Substitutions in a helical minibinder against TdcF

A threonine, able both to form hydrogen bonds and to pack through its methyl group, sits among the nonpolar side chains of a helix in the bacterial reactive intermediate deaminase TdcF. That helix and the neighbouring strands and loops form the site for a 94-residue minibinder.

Target sequence: MKREVVRVEPISTWLERWKAPASVVTCAGNMVFVSGLPPFDPATGEIAAGASIERQSELVMEQLKLCLVTAGASLDSVMKCNVFCTSAKHFATFNAVYARYFPKDPPTRIFVCIPEWTGPFDVEIDCIAMV

Starting binder: SRRRARAKMKRKLAQLMQKMFALLREMLAEAKKNGGSSEDEQYLKQMTQELEAMWDEVFENDDDSDAYSYDDLLELYEFLERQFDELKEFAASQ

Structure prediction before any mutation:
């Protein structure tokens, strides 16, 4: 079973411009892996530095959804999410947004706060899903 | 499997539509910048709206709906592939 790279536009182009050495989506068999991505502003393709936590959360969740549907999966087929943020104070705000995308029977999840971070953004999410 | 084949067809369809959206955005931006005809701009806006409606119909269902079979997706893919070819020809004529 071969690993396939799935491009998801416009995100793949934006990630390449950011020069991150990562694919947006990879698939093997019925498994789908979605990369953790910075919250890109869809109007500019730039990282939404300085956006509210609510807006950054919306952007990463919309990007996750786009990646999943492009891979032939869906939010309903997500098995696990990994969530990273810059402060525990963002937990309630992120969860309010996140719950809109997983309103019933949510996938397994870890939520981790990292005190130091390389990008100019506050929230990141990746996931593993199945088709 | 049939499930994986359907998923791969959905992937191809989504990627084709993403390429079409990208071209439409470029053409609309160019039309605004160079004072293109309002007729061309209206055509491009209409195509964008139609493509957005198709995207919403096929991909905005959050449950594991089987409303579109593999054959339905393939038929739509082939239709949109022809539309993309026509759009590229229109772009070349600009």
């Amino acid at each position: 079973m071969k690993r396939e790279v799935v491009r998801v536009e416009p995100i793949s182009t934006w990630l390449e411009r950011w020069k991150a050495p990562a694919s947006v989506v990879t698939c093997a068999g019925n498994m789908v892996f979605v990369s953790g991505l910075p919250p890109f502003d869809p109007a500019t393709g730039e990282i939404a530095a300085g956006a509210s936590i609510e807006r950054q959360s919306e952007l990463v969740m919309e990007q996750l959804k786009l990646c999943l549907v492009t891979a032939g999966a869906s939010l309903d087929s997500v098995m696990k999410c990994n969530v990273f943020c810059t402060s525990a104070k963002h937990f309630a705000t992120f969860n309010a947004v996140y719950a809109r995308y997983f309103p019933k029977d949510p996938p397994t999840r870890i939520f981790v706060c990292i005190p130091e971070w390389t990008g100019p953004f506050d929230v990141e999410i990746d996931c593993i899903a199945m088709v | 499997s049939r499930r994986r084949a359907r998923a791969k067809m959905k992937r191809k369809l989504a990627q084709l539509m993403q390429k079409m959206f990208a071209l439409l955005r470029e053409m609309l931006a160019e039309a605004k910048k160079n004072g293109g005809s309002s007729e061309d701009e209206q055509y491009l806006k209409q195509m964008t709206q139609e493509l957005e409606a198709m995207w919403d119909e096929v991909f905005e269902n959050d449950d594991d709906s089987d409303a579109y079979s593999y054959d339905d997706l393939l038929e739509l893919y082939e239709f949109l592939e022809r539309q993309f070819d026509e759009l590229k020809e229109f772009a070349a004529s600009q």

Every structure and effect on binding described here is a prediction model's estimate, presumably sensible but never measured.

Initially, the binder's first helix supplies most of the interface. Its Arg3 and Ala7 meet target Val131, its Lys8 and Arg11 form salt bridges with target Glu4, and its Ala14 and Gln18 contact that threonine, Thr70. From the second helix, Trp55, Phe59 and Glu60 cover target Lys65, Leu66 and Val69. Each step modifies the running best, beginning with this design.

Step 1, p.Phe59Ile + p.Asp62Asn + p.Asp66Lys, makes binding more likely by the model. Ile59 rests on target Val69 as the phenylalanine did. In the binder's loop, Asn62 now grazes target Ser74 and Asp76, while Lys66 finds no lasting partner. Binder Arg11 gains packing against target Cys27 and Ala71 and a hydrogen bond to the latter's backbone, although Arg3 loses its bond to target Val131 and Trp55 leaves target Val69. Removing negative charge near target Asp76 may help, but the three effects cannot be separated. All are carried forward.

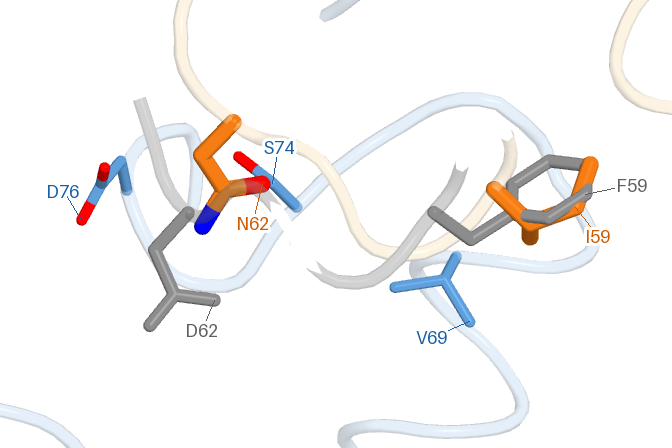
Substitutions p.Asp62Asn + p.Phe59Ile, with the old binder laid onto the new pose, old side chains gray, new ones orange, and target Val69, Ser74 and Asp76 blue. Here and below, any dashes link polar atoms that lie close in one sampled model; the description keeps to bonds found in a majority of the models.

Step 2, p.Arg3Tyr + p.Lys8Gln + p.Gln15Met, is predicted to be far less likely to bind. All three first-helix positions give something up: Tyr3 leaves target Val131, Gln8 loses a faint contact with target Glu4, and Met15 cannot keep the hydrogen bond to the backbone of target Arg7.

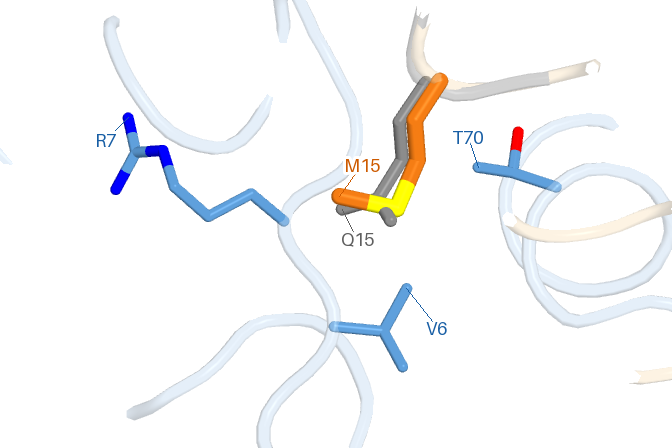
Substitution p.Gln15Met beside target Val6, Arg7 and Thr70.

Step 3 tests p.Gln15Met alone, and the model finds binding less likely. Methionine only brushes target Val6, Arg7 and Thr70, and binder Gln18 stops packing against target Glu9. An exposed stretch of target backbone probably suits an amide better than a nonpolar chain of similar length.

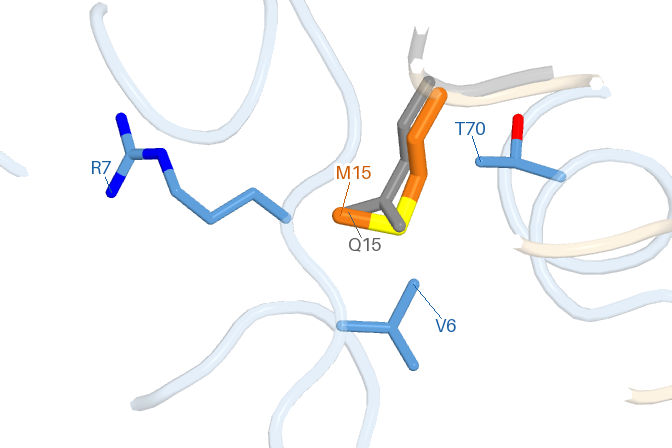
Target Val6, Arg7 and Thr70 around p.Gln15Met.

Step 4, p.Arg4Leu, raises the modelled likelihood of binding and becomes the running best. Near the start of the first helix, leucine lies against target loop residues Gly29 and Asn30, just as arginine did. The contacts leave the gain unexplained, though leucine may provide the same packing without the cost of confining a long, charged chain.

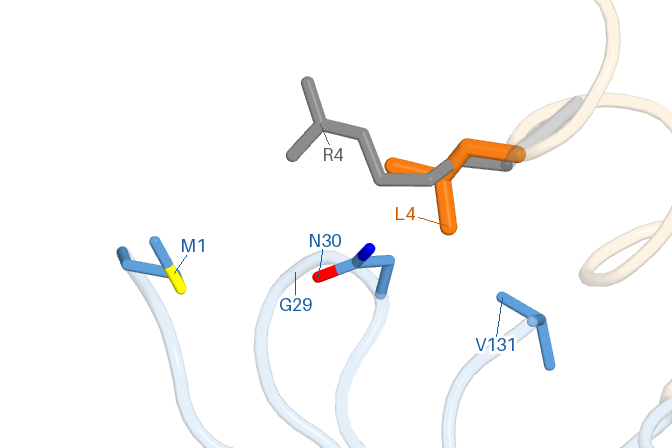
Substitution p.Arg4Leu with target Met1, Gly29, Asn30 and Val131.

In step 5, p.Gln18Asn leaves the design less likely to bind, by the model. One methylene shorter, asparagine keeps the hydrogen bond to target Thr70 but loses the bond to the backbone of target Glu9 and the packing on target Val8 and Glu9. Binder Glu60 also slips off target Val69. Reduced reach is the plausible cause.

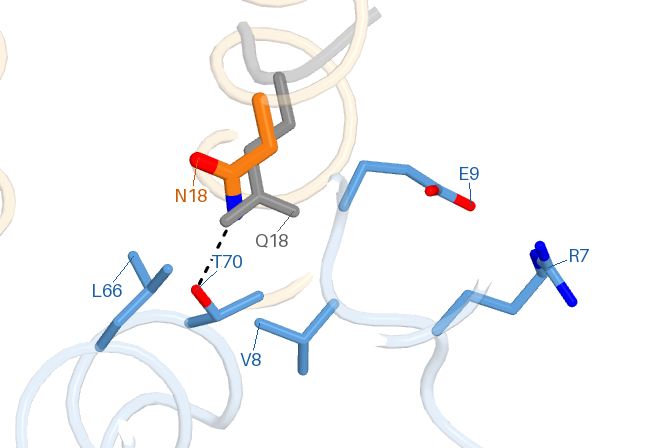
Substitution p.Gln18Asn among target Val8, Glu9 and Thr70.

Step 6 combines p.Ala7Ile + p.Gln18Asn + p.Ala22Val, which the model rates more likely to bind. Ile7 puts a larger nonpolar group against target Val131, and Val22 reaches target Glu9 and Pro10, where alanine had no stable contact. Asn18 bonds to target Thr70 and here packs against Glu9, still without the backbone bond. Binder Arg3 and Leu4 lose packing on target Val131 and Asn30 respectively, and Glu60 loses its salt bridge to target Lys65. Since Asn18 alone was unfavorable, the gain presumably comes from one or both enlarged side chains. All three substitutions are kept.

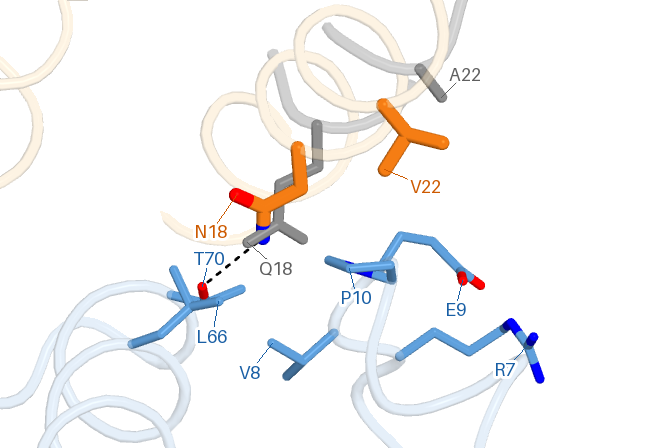
Substitutions p.Gln18Asn + p.Ala22Val near target Glu9, Pro10 and Thr70.

Step 7, p.Ile7Phe + p.Arg11Tyr + p.Arg25Trp, makes predicted binding far less likely. The model cannot place this binder reliably, so its contacts are unknown. Previously Ile7 met target Val131 and Arg25 skimmed target Pro10. Tyrosine cannot reproduce the salt bridge from Arg11 to target Glu4, but any of the three rings could contribute.

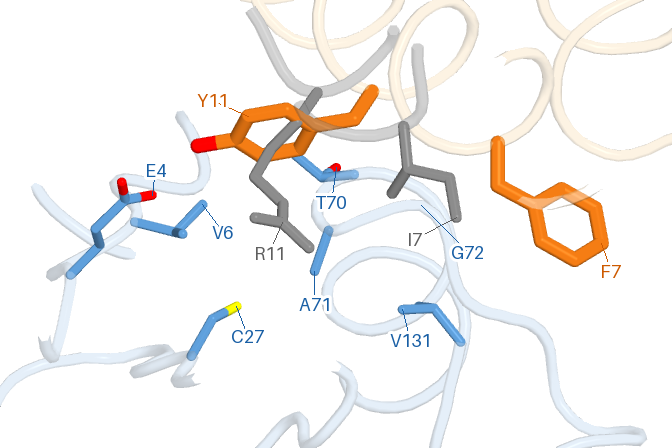
Substitutions p.Arg11Tyr + p.Ile7Phe with target Glu4, Val6, Cys27, Ala71 and Val131.

With p.Glu60Tyr in step 8, the computed likelihood of binding is about the same. The ring, on the second helix, lies against target Lys65 and Val69, which glutamate only grazed. This added contact brings no evident benefit, and Glu60 stays.

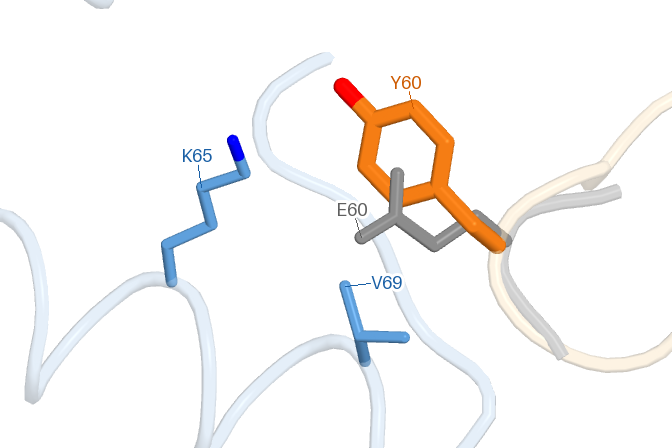
Substitution p.Glu60Tyr beside target Lys65 and Val69.

Step 9, p.Arg3Tyr, is about as likely to bind as the running best, by the model. A hydrogen bond to the backbone of target Val131 gives way to packing on that residue, while binder Leu4 and Glu60 pick up target Asn30 and Val69 respectively. The exchange appears even and is not adopted.

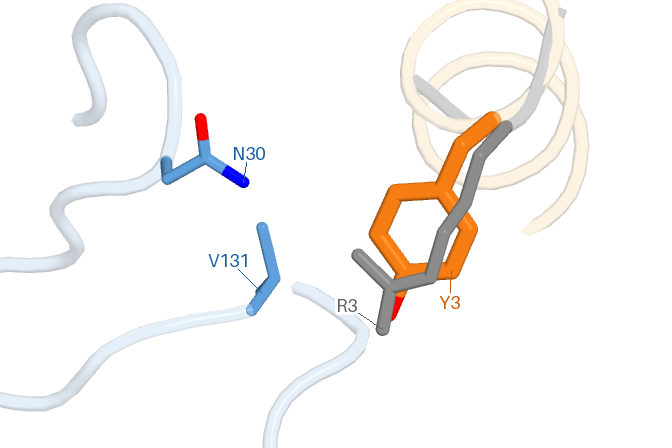
Substitution p.Arg3Tyr near target Asn30 and Val131.

For step 10, p.Arg11Tyr + p.Asn18Asp + p.Ile59Val, the model finds binding far less likely. No dependable pose emerges. The substitutions remove the positive partner of target Glu4, put an acid where Asn18 met target Glu9, and shorten the side chain that covered target Val69; each could be costly.

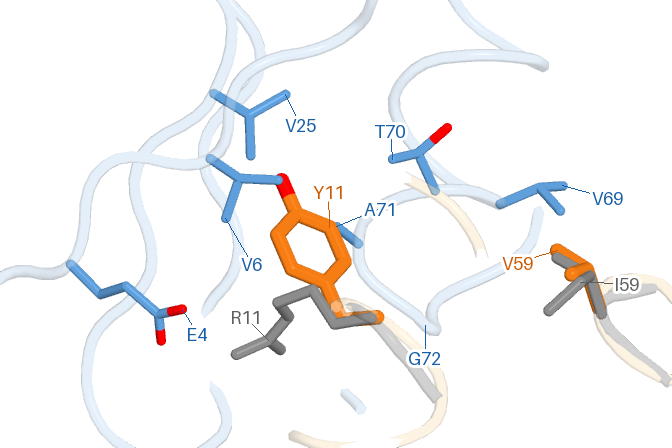
Substitutions p.Arg11Tyr + p.Ile59Val laid onto the earlier pose, with target Glu4, Val6, Val69 and Ala71.

Step 11, p.Lys19Glu, hardly alters the predicted chance of binding. Either side chain packs against target Glu9 from the first helix. Tolerance of a reversed charge suggests that this contact depends little on electrostatics. The running best retains Lys19.

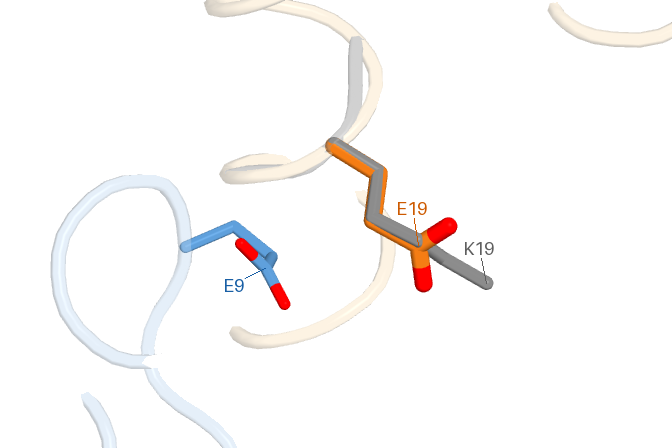
Substitution p.Lys19Glu next to target Glu9.

Step 12 introduces p.Ile59Thr, and binding becomes less likely in the model. Threonine still touches target Val69. Both side chains are beta-branched, but threonine is smaller and carries a hydroxyl, which probably makes it a poorer cover for a nonpolar valine.

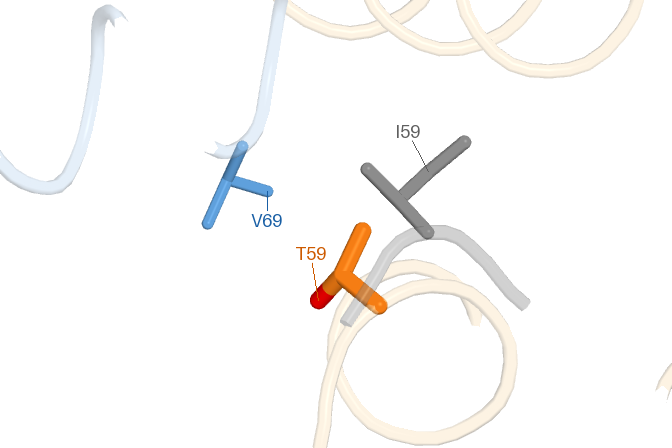
Substitution p.Ile59Thr at target Val69.

Step 13, p.Ile59Trp, is far less likely to bind, by the model. Contact with target Val69 persists, and binder Lys8 even gains a salt bridge to target Glu4, so the contacts do not account for the drop. The indole may be too bulky to sit comfortably against the target helix.

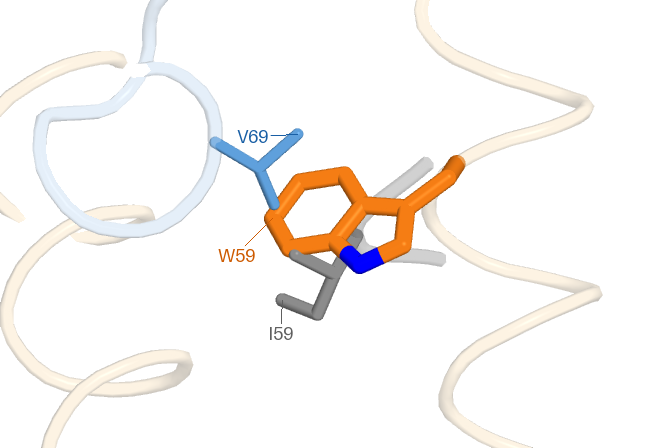
Substitution p.Ile59Trp at target Val69, with the old binder laid onto the new pose.

In step 14, p.Arg11Val + p.Gln15Met + p.Asn18Tyr sharply lowers the modelled likelihood of binding. The binder adopts a different pose. Val11 meets target Thr70 in place of arginine's whole network, Met15 moves from target Val6 and Arg7 to Glu9 and Pro10, and Tyr18 lies among target Pro10, Trp14, Pro42, Glu62, Gln63 and Leu66. The lost polar bonds may be what holds the first helix in register.

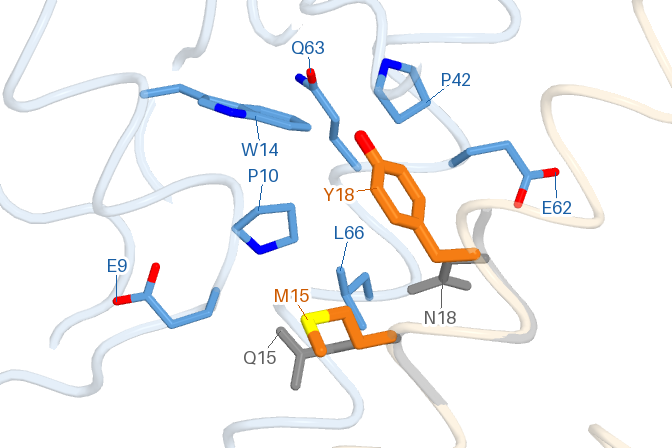
Substitutions p.Asn18Tyr + p.Gln15Met with target Glu9, Pro10, Trp14 and Leu66, the old binder laid onto the new pose.

Step 15, p.Arg3Gly + p.Leu4Lys + p.Arg11Glu, is computed to be much less likely to bind. Its placement is too uncertain for contacts to be read. Binder Glu11 would bring like charge toward target Glu4, glycine may loosen the helix, and lysine returns a charge to the position facing target Gly29.

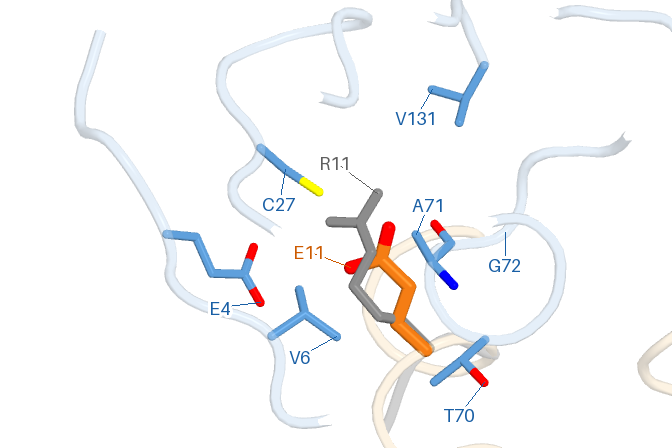
Substitution p.Arg11Glu laid onto the earlier pose, near target Glu4, Val6, Cys27 and Ala71.

Step 16, p.Leu4Glu + p.Lys19Glu + p.Ile59Tyr, reduces the predicted likelihood of binding. Binder Glu4 leaves target Gly29, Glu19 only skims target Glu9, and Tyr59 remains on target Val69. Binder Gln15 loses its packing against target Val6. New salt bridges from binder Lys8 and Glu60 to target Glu4 and Lys65 do not compensate. As p.Lys19Glu alone was neutral, suspicion falls on the other two.

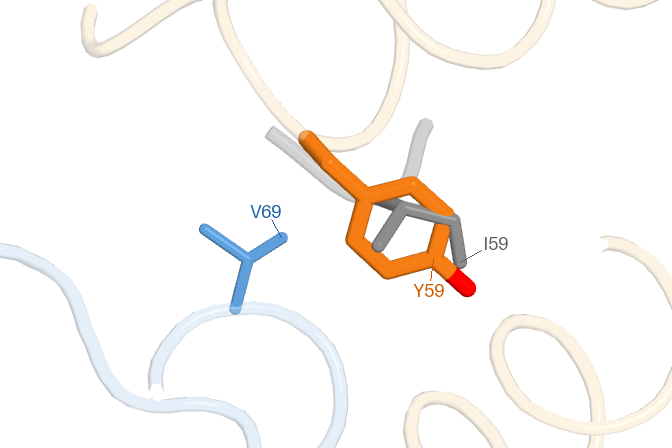
Substitution p.Ile59Tyr beside target Val69.

After p.Ile7Lys + p.Lys19Val + p.Glu60Leu in step 17, the model considers binding far less likely. Lys7 and Val19 keep the contacts with target Val131 and Glu9, and Leu60 settles on target Val69, so no lost packing explains the result. A charge against nonpolar Val131 is one possible cause.

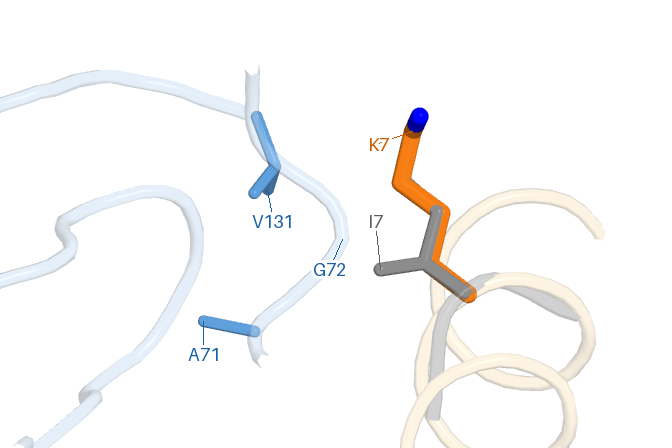
Substitution p.Ile7Lys among target Ala71, Gly72 and Val131.

Step 18, p.Arg6Tyr + p.Lys19Glu + p.Val22Ala, is less likely to bind, by the model. Binder position 6 has no lasting target contact in either form, and Glu19 barely reaches target Glu9. Ala22 surrenders the packing on target Glu9 and Pro10, the likeliest source of the decline, even though binder Glu60 regains its salt bridge to target Lys65.

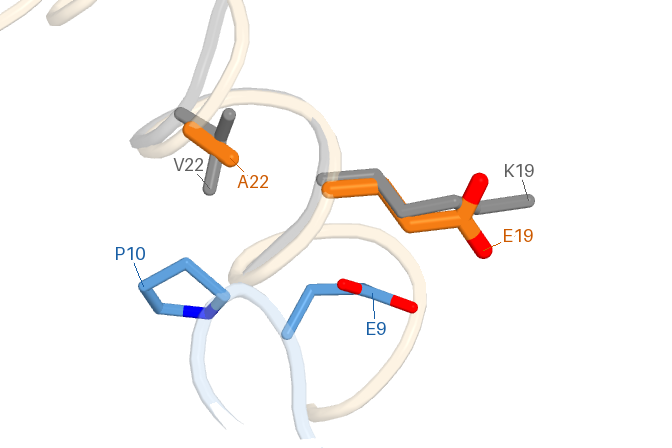
Substitutions p.Val22Ala + p.Lys19Glu near target Glu9 and Pro10.

Step 19, p.Ala14Phe + p.Val22Ala + p.Arg25Gly, makes binding much less likely in the model. Phe14 spreads onto target Val69 as well as Thr70, Ala22 retains only a glancing contact with target Pro10, and Gly25 loses arginine's faint one. The ring may crowd a close approach between the helices, and glycine may weaken the binder's helix, but neither effect is isolated.

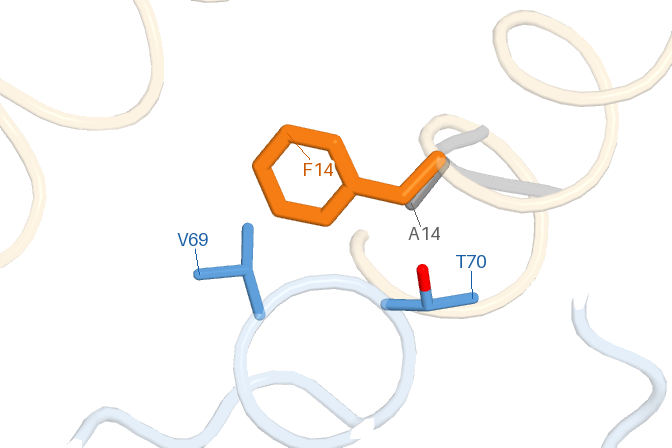
Substitution p.Ala14Phe against target Val69 and Thr70.

The best design overall is that of step 6, which the model finds far more likely to bind than the starting binder, with a confidently predicted interface. It carries p.Arg4Leu + p.Ala7Ile + p.Gln18Asn + p.Ala22Val + p.Phe59Ile + p.Asp62Asn + p.Asp66Lys.

Final binder: SRRLARIKMKRKLAQLMNKMFVLLREMLAEAKKNGGSSEDEQYLKQMTQELEAMWDEVIENNDDSKAYSYDDLLELYEFLERQFDELKEFAASQ

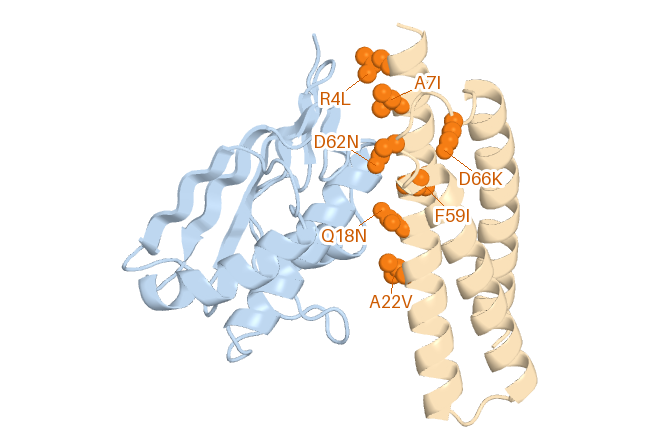
The whole final complex, with the target pale blue, the binder pale orange and side chains that differ from the start as orange spheres.

The predictions favor a first helix with polar anchors in its middle and nonpolar packing on either side. Binder Arg11 pairs with target Glu4 and bonds to the backbone of target Ala71; every variant replacing it fares far worse, though none replaces it alone. Binder Gln15 supplies an amide to the backbone of target Arg7, and position 18 supplies one to target Thr70, with glutamine preferred in the only direct comparison. Around these, the model favors Leu4 on target Gly29 and, on evidence from combined substitutions, Ile7 on target Val131, a small Ala14 on target Thr70 and Val22 on target Glu9 and Pro10.

On the second helix, Trp55 and Ile59 cover target Leu66 and Val69, and position 59 does best with a medium-sized aliphatic side chain. Binder positions 3, 19 and 60 tolerate the single substitutions tried. The predictions discourage removing the central hydrogen bonds, placing a small polar or very bulky residue at position 59 and, less certainly, putting charge at positions 4 and 7 or a ring at position 14.